Biochemist: The target is tetrahydromethanopterin S-methyltransferase subunit A 1: MNKLSDTIGKICEVLLPIPEEFYVGNTNSSICICTLSSIKLLKEIKNSKIFENVAIAGRLFTENKGIDSMIKHVNENKKIKTIIVCGKEVWGHKSGHSLFELHKNGIDNDKRIINSASPEPFLTVSNSEIQYFQKEITLVNLINETNIESIIKTIEKN

The starting minibinder is: SPLREIIRRILRILRRFFPDSPELSDILDAIEDALDSEDFDDDEEILYFFRDALHYFFEIARRR

The two are predicted to dock like this:
């Protein structure tokens, strides 16, 4: 590991924090919204009347820890049945791409998301947690959709 | 945009700290290309993009 690169990375995290923003809405809803890198869209959804129909709205930033957290969350919250993935894809990390590849193909023996183009697509969650996600969760692909009216229509259909 | 010029200066500094890696140089080129070509609504979106791009760059740099 390059200590200089690690030190600079830690300084950037302090000076340019990446918030893990999520908002809890209607805990009886089965619908979650993932806005990827779009913080503006996340705030629009939070402030919309439609948020009364959403369990959680939040970001997905990384193809490893971020996806691990999402998989753990749906395993701990069995009411969740649908995740609408919208907003701009995360530059570089391609976390939206990896989430859909995980859902389609799972992980290999090295815990790598199969067919992922992300730089570090290795998970720590168990195979059974991933299988639950693959079997019980419907992903809706609206990657790069930033128009809240389209998101509202999608929520209303589910 | 003054923010874009600041970011370009940061990218130039990063090139000097990592001169012997074609992979890292290609990533910095791609960041600069995205900075120039993507439509950003405001400086806040530029900052979030750059934060994401730096995180990606250092993730790759750490692997080396």
């Amino acid at each position: 590991m390059n200590k200089l690169s690690d030190t600079i990375g830690k300084i950037c995290e302090v000076l340019l924090p990446i918030p893990e923003e999520f908002y809890v809405g209607n805990t009886n809803s089965s619908i979650c919204i993932c806005t990827l890198s779009s913080i503006k869209l996340l705030k629009e959804i939070k402030n919309s009347k439609i948020f009364e129909n959403v369990a959680i709205a939040g970001r997905l930033f990384t193809e490893n820890k971020g996806i691990d957290s999402m998989i753990k969350h749906v395993n701990e919250n069995k009411k969740i049945k649908t995740i609408i993935v919208c907003g701009k894809e995360v530059w570089g990390h391609k976390s939206g791409h990896s989430l859909f590849e995980l859902h389609k193909n799972g992980i290999d023996n090295d815990k790598r998301i199969i067919n992922s183009a992300s730089p570090e697509p290795f998970l720590t969650v168990s195979n059974s947690e991933i299988q639950y996600f693959q079997k019980e969760i419907t992903l809706v692909n609206l990657i790069n959709e930033t128009n809240i009216e389209s998101i509202i229509k999608t929520i209303e259909k589910n | 945009s003054p923010l874009r010029e600041i970011i370009r200066r940061i990218l130039r500094i990063l090139r000097r700290f990592f001169p012997d890696s074609p992979e890292l140089s290609d990533i910095l080129d791609a960041i600069e290309d995205a900075l120039d070509s993507e439509d950003f609504d405001d400086d806040e979106e530029i900052l979030y993009f750059f934060r994401d791009a730096l995180h990606y760059f250092f993730e790759i740099a750490r692997r080396r």

Structural biologist: All structures and binding outcomes here are computed predictions, not measurements.

Biochemist: What does A30F, in the binder's second helix, do?

Structural biologist: Computed binding goes down. A methyl group becomes a bulky aromatic side chain, but neither design has a reliable placement on the target, so contacts cannot explain the loss. The starting design remains the parent.

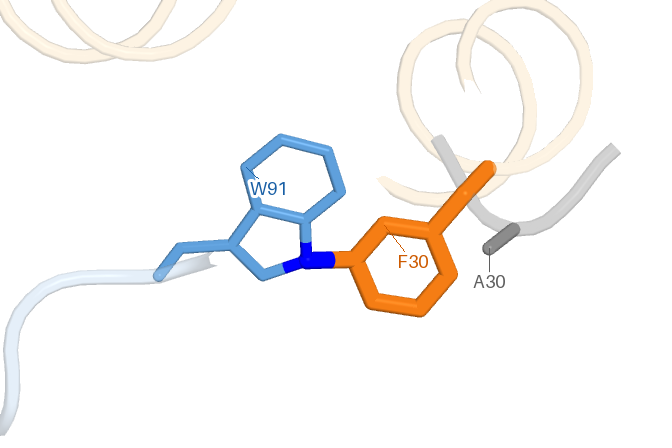
A30F is shown with target Trp91, with the old side chain in gray, the new one in orange and the target residue in blue. The close-ups each come from a single predicted structure, whose polar contacts are dashed; the discussion ignores those that don't recur across predictions.

Biochemist: What about E45Y, Y56D and F58L together in the third helix?

Structural biologist: They lower computed binding, and the parent stays. The binder still has no dependable position, and the effects of the three changes cannot be separated.

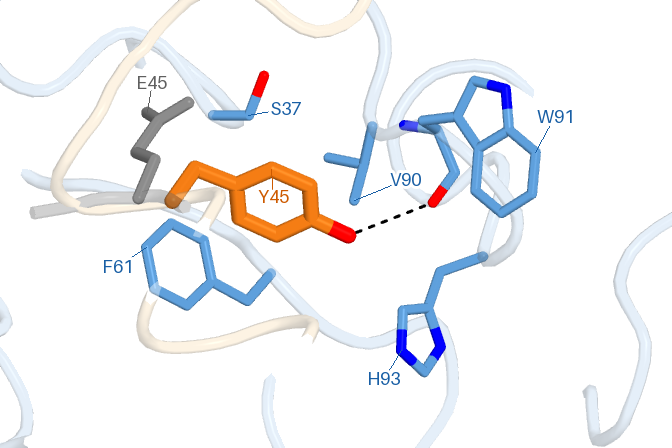
E45Y is shown with target Ser37, Phe61, Val90, Trp91 and His93, with the old binder laid onto the new pose.

Biochemist: And R62A, near the end of that helix?

Structural biologist: Computed binding stays about level, so the change is not kept. It removes a long, positive side chain, but the docking is uncertain with or without it.

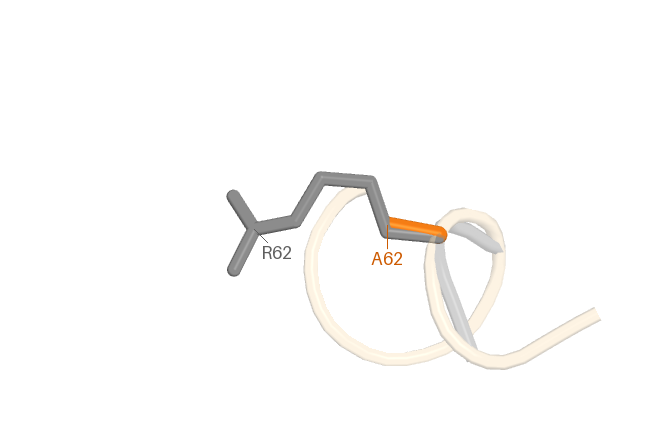
R62A is shown with no target residue near enough to draw.

Biochemist: How does R51M, also in the third helix, fare?

Structural biologist: It leaves computed binding essentially unchanged. The binder now takes up a position, with its hydrophobic Met51 against target Ile18, but that brings no predicted advantage, and the parent keeps Arg51.

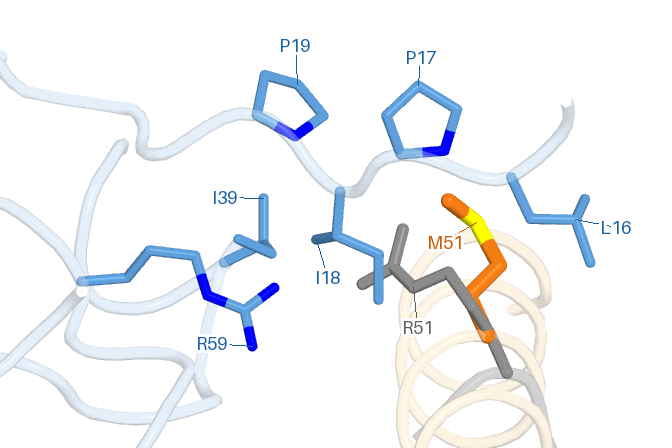
R51M is shown with target Leu16, Pro17, Ile18, Pro19, Ile39 and Arg59.

Biochemist: What happens with F58A in the same helix?

Structural biologist: Computed binding goes up, and this variant becomes the parent. The previously unsettled binder now docks with its Ala58 just grazing target Gly9. A glycine lets a neighbouring helix come very close, so the likely explanation is that the phenylalanine ring obstructs that approach and alanine allows it.

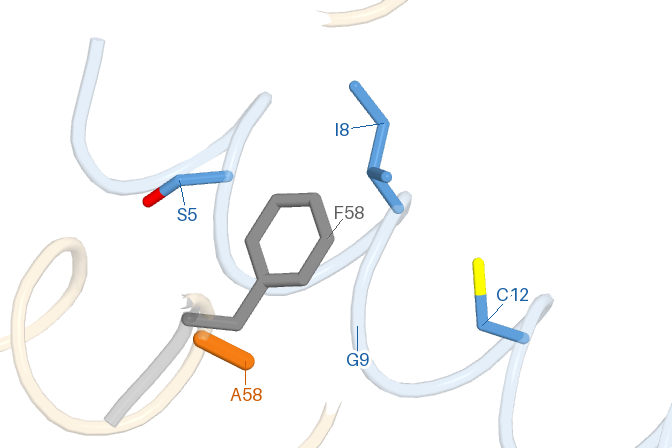
F58A is shown with target Ser5, Ile8, Gly9 and Cys12.

Biochemist: What comes of A30G in the second helix, with L47F and Y56F in the third?

Structural biologist: Together they raise computed binding, and all three carry forward. Binder Phe47 rests against target Leu16, where leucine only brushes Leu16 and Ile18. Binder Phe56 keeps the tyrosine's contacts with target Trp91, Gly92, His93 and Pro119, without a hydroxyl to accommodate. Binder Gly30 touches that tryptophan less than alanine does.

The fit shifts elsewhere too. Binder Ile27 takes over from Ala34 against target Trp91, and binder His55 meets target Cys12 and hydrogen-bonds to its backbone. Binder Phe18 and Asp41 lose their packing on target Met1 and Lys40, respectively. No single change can take the credit.

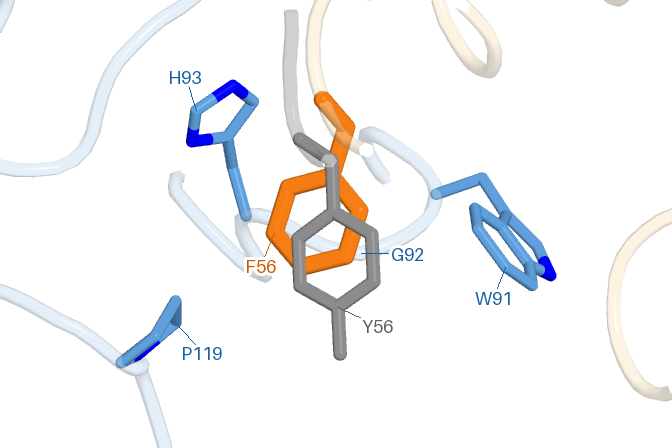
Y56F is shown with target Trp91, Gly92, His93 and Pro119.

Biochemist: How about I31M in the second helix, plus E45D, F47I and D52W in the third?

Structural biologist: Computed binding falls sharply, so none is kept. In the parent, binder Ile31 lies against target Trp91, binder Phe47 against target Leu16, and binder Glu45 just reaches target Lys40. Binder Asp52 forms a salt bridge with target Arg59 and contacts target Phe61. The variant no longer docks reliably. A large tryptophan in place of that small acid may crowd the interface, though the other changes could also contribute.

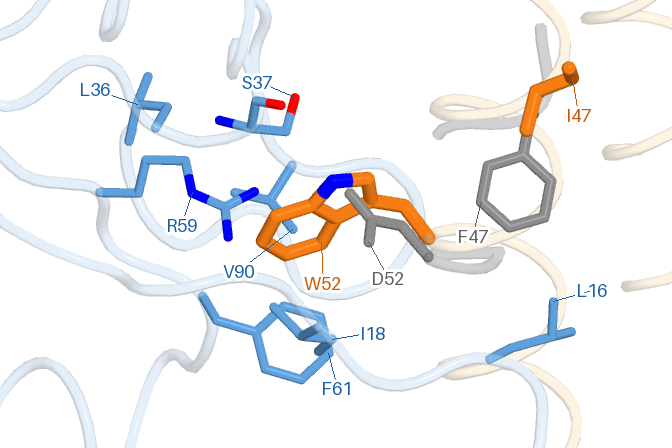
D52W and F47I are shown with target residues including Leu16, Ile18, Arg59 and Phe61.

Biochemist: What do E45V, E59D and I60S do along the third helix?

Structural biologist: They send computed binding far down, and the parent stands. The old contacts are all light: binder Glu45 with target Lys40, binder Glu59 with target Asn64 and His93, and binder Ile60 with target Pro119. These hardly explain why the variant loses its defined placement. Each new residue favors a helix less than the one it replaces, so a less stable helix is one possibility.

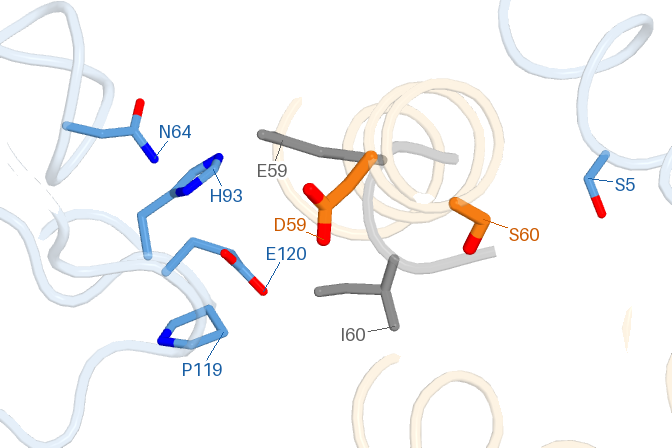
E59D and I60S are shown with target Ser5, Asn64, His93, Pro119 and Glu120, with the variant laid onto the parent's pose.

Biochemist: And the aromatic swaps F49W and F56Y in that helix?

Structural biologist: Computed binding drops, so both phenylalanines stay. Binder Phe49 sits against target Trp91, whereas the larger tryptophan only skims it. Binder Tyr56 has the same partners as the phenylalanine. Binder Leu54 also leaves target Cys12 while binder His55 gains target Phe61, which suggests that the helix settles into a less favorable fit.

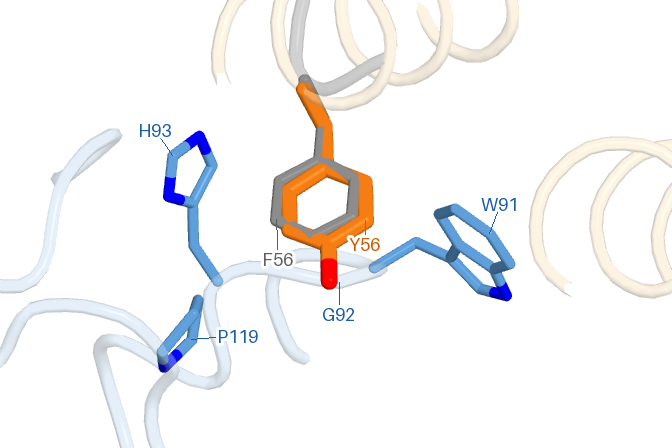
F56Y is shown with target Trp91, Gly92, His93 and Pro119.

Biochemist: What is the result of E45P alone, early in the third helix?

Structural biologist: A large fall in computed binding, and the change is dropped. Binder Glu45 only grazes target Lys40, yet with proline the whole docking becomes uncertain. Proline restricts the backbone and lacks an amide hydrogen, so it may distort the helix. Losing the negative charge could matter as well.

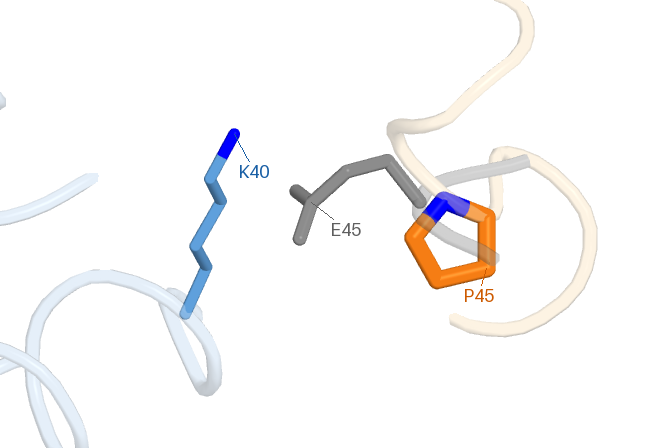
E45P is shown with target Lys40, with the variant laid onto the parent's pose.

Biochemist: What about F17L in the first helix with I60R in the third?

Structural biologist: Computed binding rises, making this the new parent. Binder Leu17 preserves the phenylalanine's hydrophobic contact with target Leu4. Where isoleucine hardly reaches target Pro119, binder Arg60 lies against it and forms a salt bridge with target Glu120. A long chain with a positive tip plausibly suits a proline beside an acid, although the arginine's effect is not isolated.

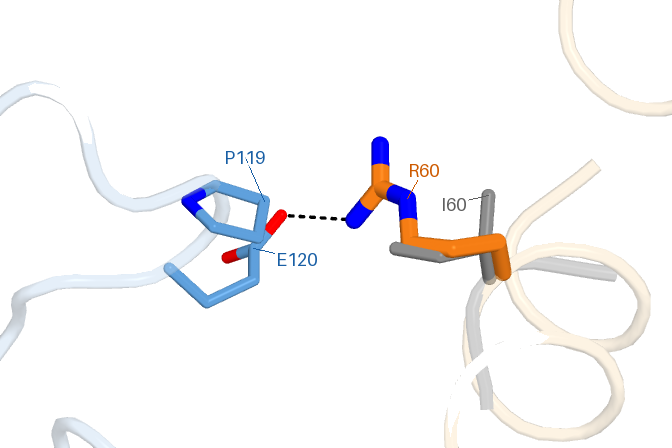
I60R is shown with target Pro119 and Glu120.

Biochemist: Take E32D and S37T in the second helix, E38Q in the following loop and Y48N in the third helix. What happens?

Structural biologist: Computed binding goes up, and all four join the parent. Binder positions 32 and 37 make no lasting target contact before or after. Binder Gln38 newly brushes target Trp91, while binder Asn48 retains little of the tyrosine's packing on target Ile39.

Elsewhere, binder Glu45 gains a salt bridge to target Lys88, binder Arg51 meets target Pro19, and binder Asp52 loses its bridge to target Arg59. The benefit may come from this rearrangement, but which change drives it is unclear.

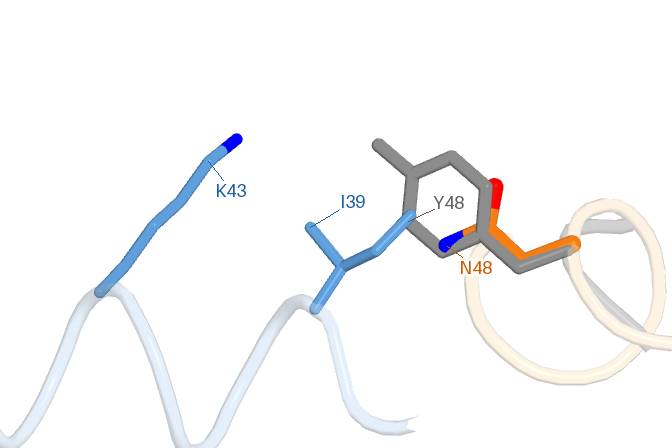
Y48N is shown with target Ile39 and Lys43.

Biochemist: What does adding a hydroxyl with F49Y do?

Structural biologist: It takes computed binding steeply down, so the parent keeps Phe49. Either ring in the third helix lies against target Trp91, and binder Asp52 even regains its salt bridge with target Arg59, so the contacts do not explain the loss. One possibility is that the hydroxyl is shielded from water without finding a hydrogen-bond partner.

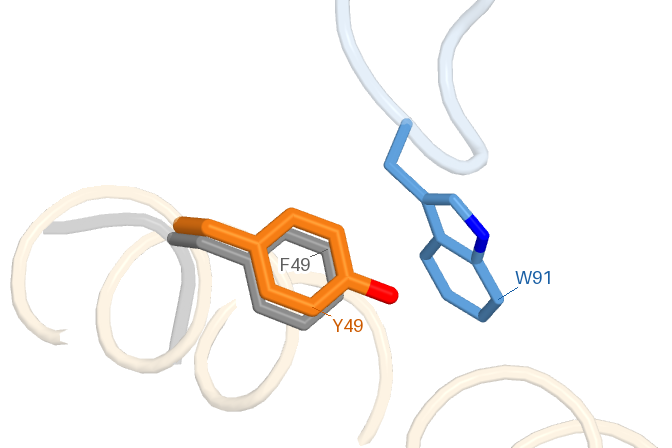
F49Y is shown with target Trp91.

Biochemist: And G30I, D39K and E45D, spanning the second helix, loop and third helix?

Structural biologist: Computed binding plunges, and the parent is unchanged. There, binder Asp39 makes a backbone hydrogen bond to target Lys88, binder Glu45 forms a salt bridge with the same lysine, and binder Gly30 skims target Trp91. The variant has no trustworthy placement. Its Lys39 might repel the target lysine, its Asp45 might fall short, or its Ile30 might crowd the tryptophan.

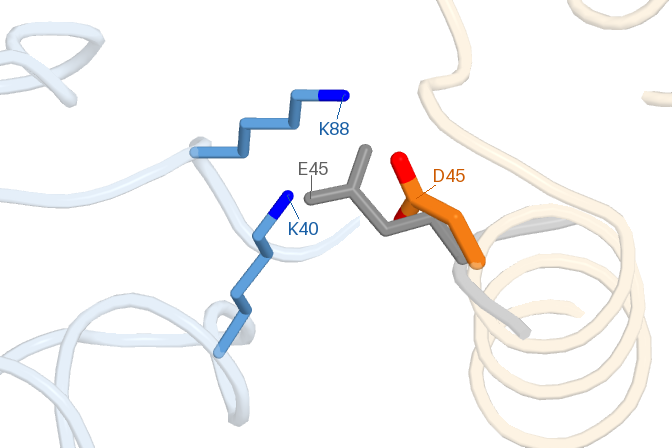
E45D is shown with target Lys40 and Lys88, with the variant laid onto the parent's pose.

Biochemist: How does R64Q, at the binder's C-terminus, turn out?

Structural biologist: Computed binding increases, and the change carries forward. Binder Arg64 has only a glancing contact with target Asn2, and glutamine has no persistent partner, so the contacts leave this gain unexplained.

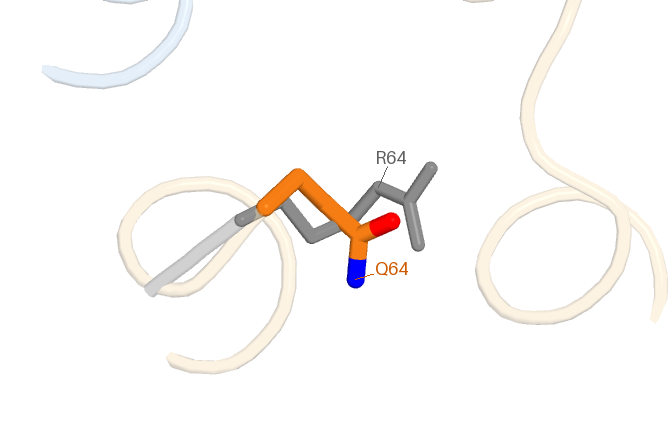
R64Q is shown with no target residue near enough to draw.

Biochemist: What about A34D in the second helix?

Structural biologist: Computed binding goes a long way down, and alanine stays. Binder Ala34 lightly touches target Trp91. Aspartate makes a hydrogen bond to it, while binder Ala61 loses its backbone hydrogen bond to target Ser5. Stripping water from a carboxylate beside this hydrophobic patch probably costs more than the new bond returns.

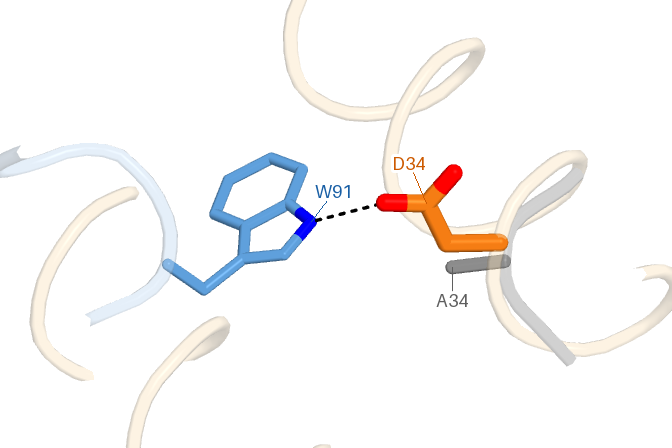
A34D is shown with target Trp91.

Biochemist: What follows from R51L, A58M, A61L and R62L in the third helix?

Structural biologist: Computed binding drops heavily, so the variant is set aside. In the parent, binder Arg51 lies across target Leu16, Ile18 and Pro19, despite the like charge of target Arg59 nearby. Binder Ala58 fits against target Ile8, and binder Ala61 makes its backbone bond to target Ser5. Binder Arg62 contacts target Ser5 and Gly9, hydrogen-bonds to the backbone of target Asp6, and forms salt bridges with target Asp6 and Glu13.

None of the replacements holds a stable contact. Binder Leu17 and Phe18 also leave target Leu4, and binder Phe47 leaves target Leu16. Gains at target Ile39, Arg59 and Phe61 do not compensate. Added bulk and lost charge probably disengage the binder from the target's N-terminal helix.

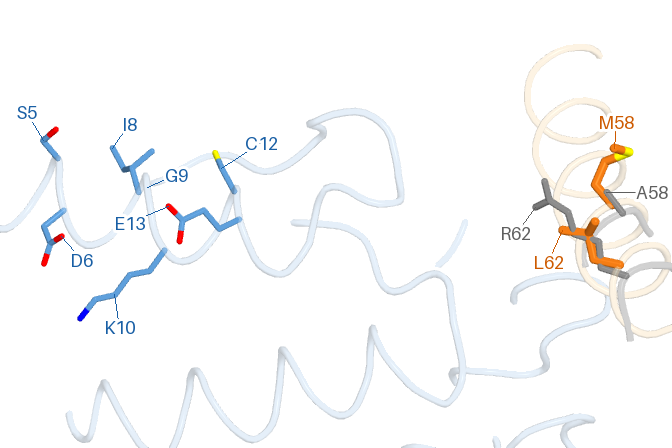
R62L and A58M are shown with target residues including Ser5, Asp6, Ile8, Gly9 and Glu13.

Biochemist: And L17Y in the first helix, D39E in the loop and A61V in the third helix?

Structural biologist: Computed binding goes down, and the parent stays. Binder Tyr17 still meets target Leu4, and binder Glu39 keeps the backbone bond to target Lys88. Binder Val61, however, trades alanine's hydrogen bond to target Ser5 for packing. Binder Phe18 and Arg62 both lose that serine, and the arginine loses its bond to the backbone of target Asp6, although binder Asp52 regains its bridge to target Arg59. Valine may wedge the helices apart, but its effect is not isolated.

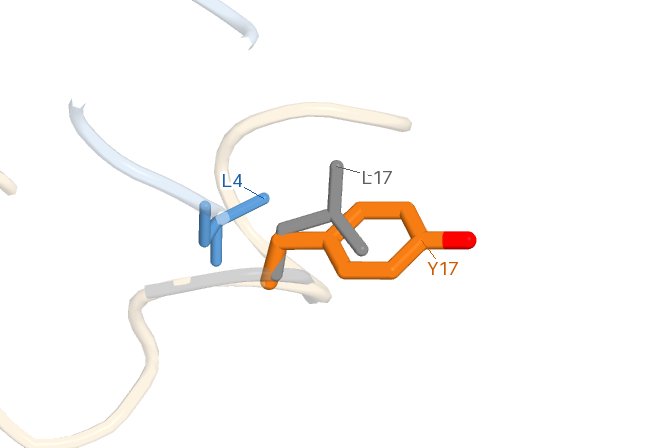
L17Y is shown with target Leu4.

Biochemist: Which design comes out best overall?

Structural biologist: The parent that emerges from R64Q, with computed binding far above the start and a confidently predicted interface. It carries F17L, A30G, E32D, S37T, E38Q, L47F, Y48N, Y56F, F58A, I60R and R64Q.

Its sequence is: SPLREIIRRILRILRRLFPDSPELSDILDGIDDALDTQDFDDDEEIFNFFRDALHFFAERARRQ

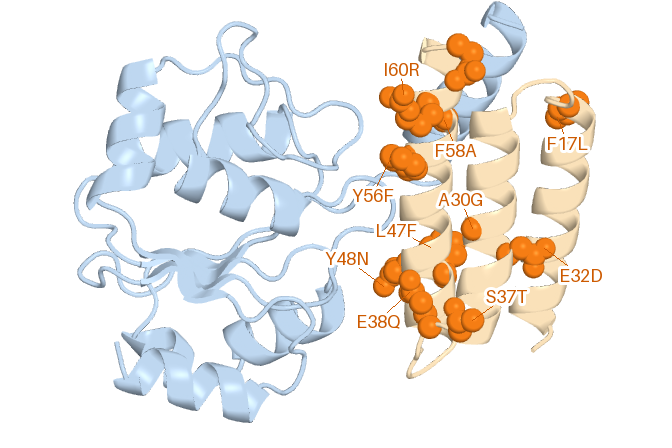
The final complex is shown with the target in pale blue, the binder in pale orange and side chains that differ from the start as orange spheres.

Biochemist: So what does this target want from a binder?

Structural biologist: The predictions favor a nonpolar surround for target Trp91, made by binder Ile27, Ile31, Phe49, Ala53 and Phe56. Along the target's N-terminal helix, they favor a small residue at binder position 58, with hydrophobic packing from binder Leu17, Phe18 and Leu54 and hydrogen bonds from binder His55 and the backbone of Ala61. Binder Phe47 and the long chain of Arg51 cover the target loop around Leu16.

Complementary charges complete the modelled interface: binder Asp41 and Glu45 pair with target Lys40 and Lys88, respectively, binder Arg60 and Arg63 with target Glu120, and binder Arg62 with target Asp6 and Glu13. Many of these preferences rest on the predicted structure or on grouped changes.

Single changes argue against phenylalanine at binder positions 30 and 58, aspartate at 34, proline at 45 and tyrosine at 49. An extra hydrogen bond or salt bridge can accompany lower computed binding, so the predictions favor preserving the close fit and the nonpolar patch over adding polar contacts at their expense.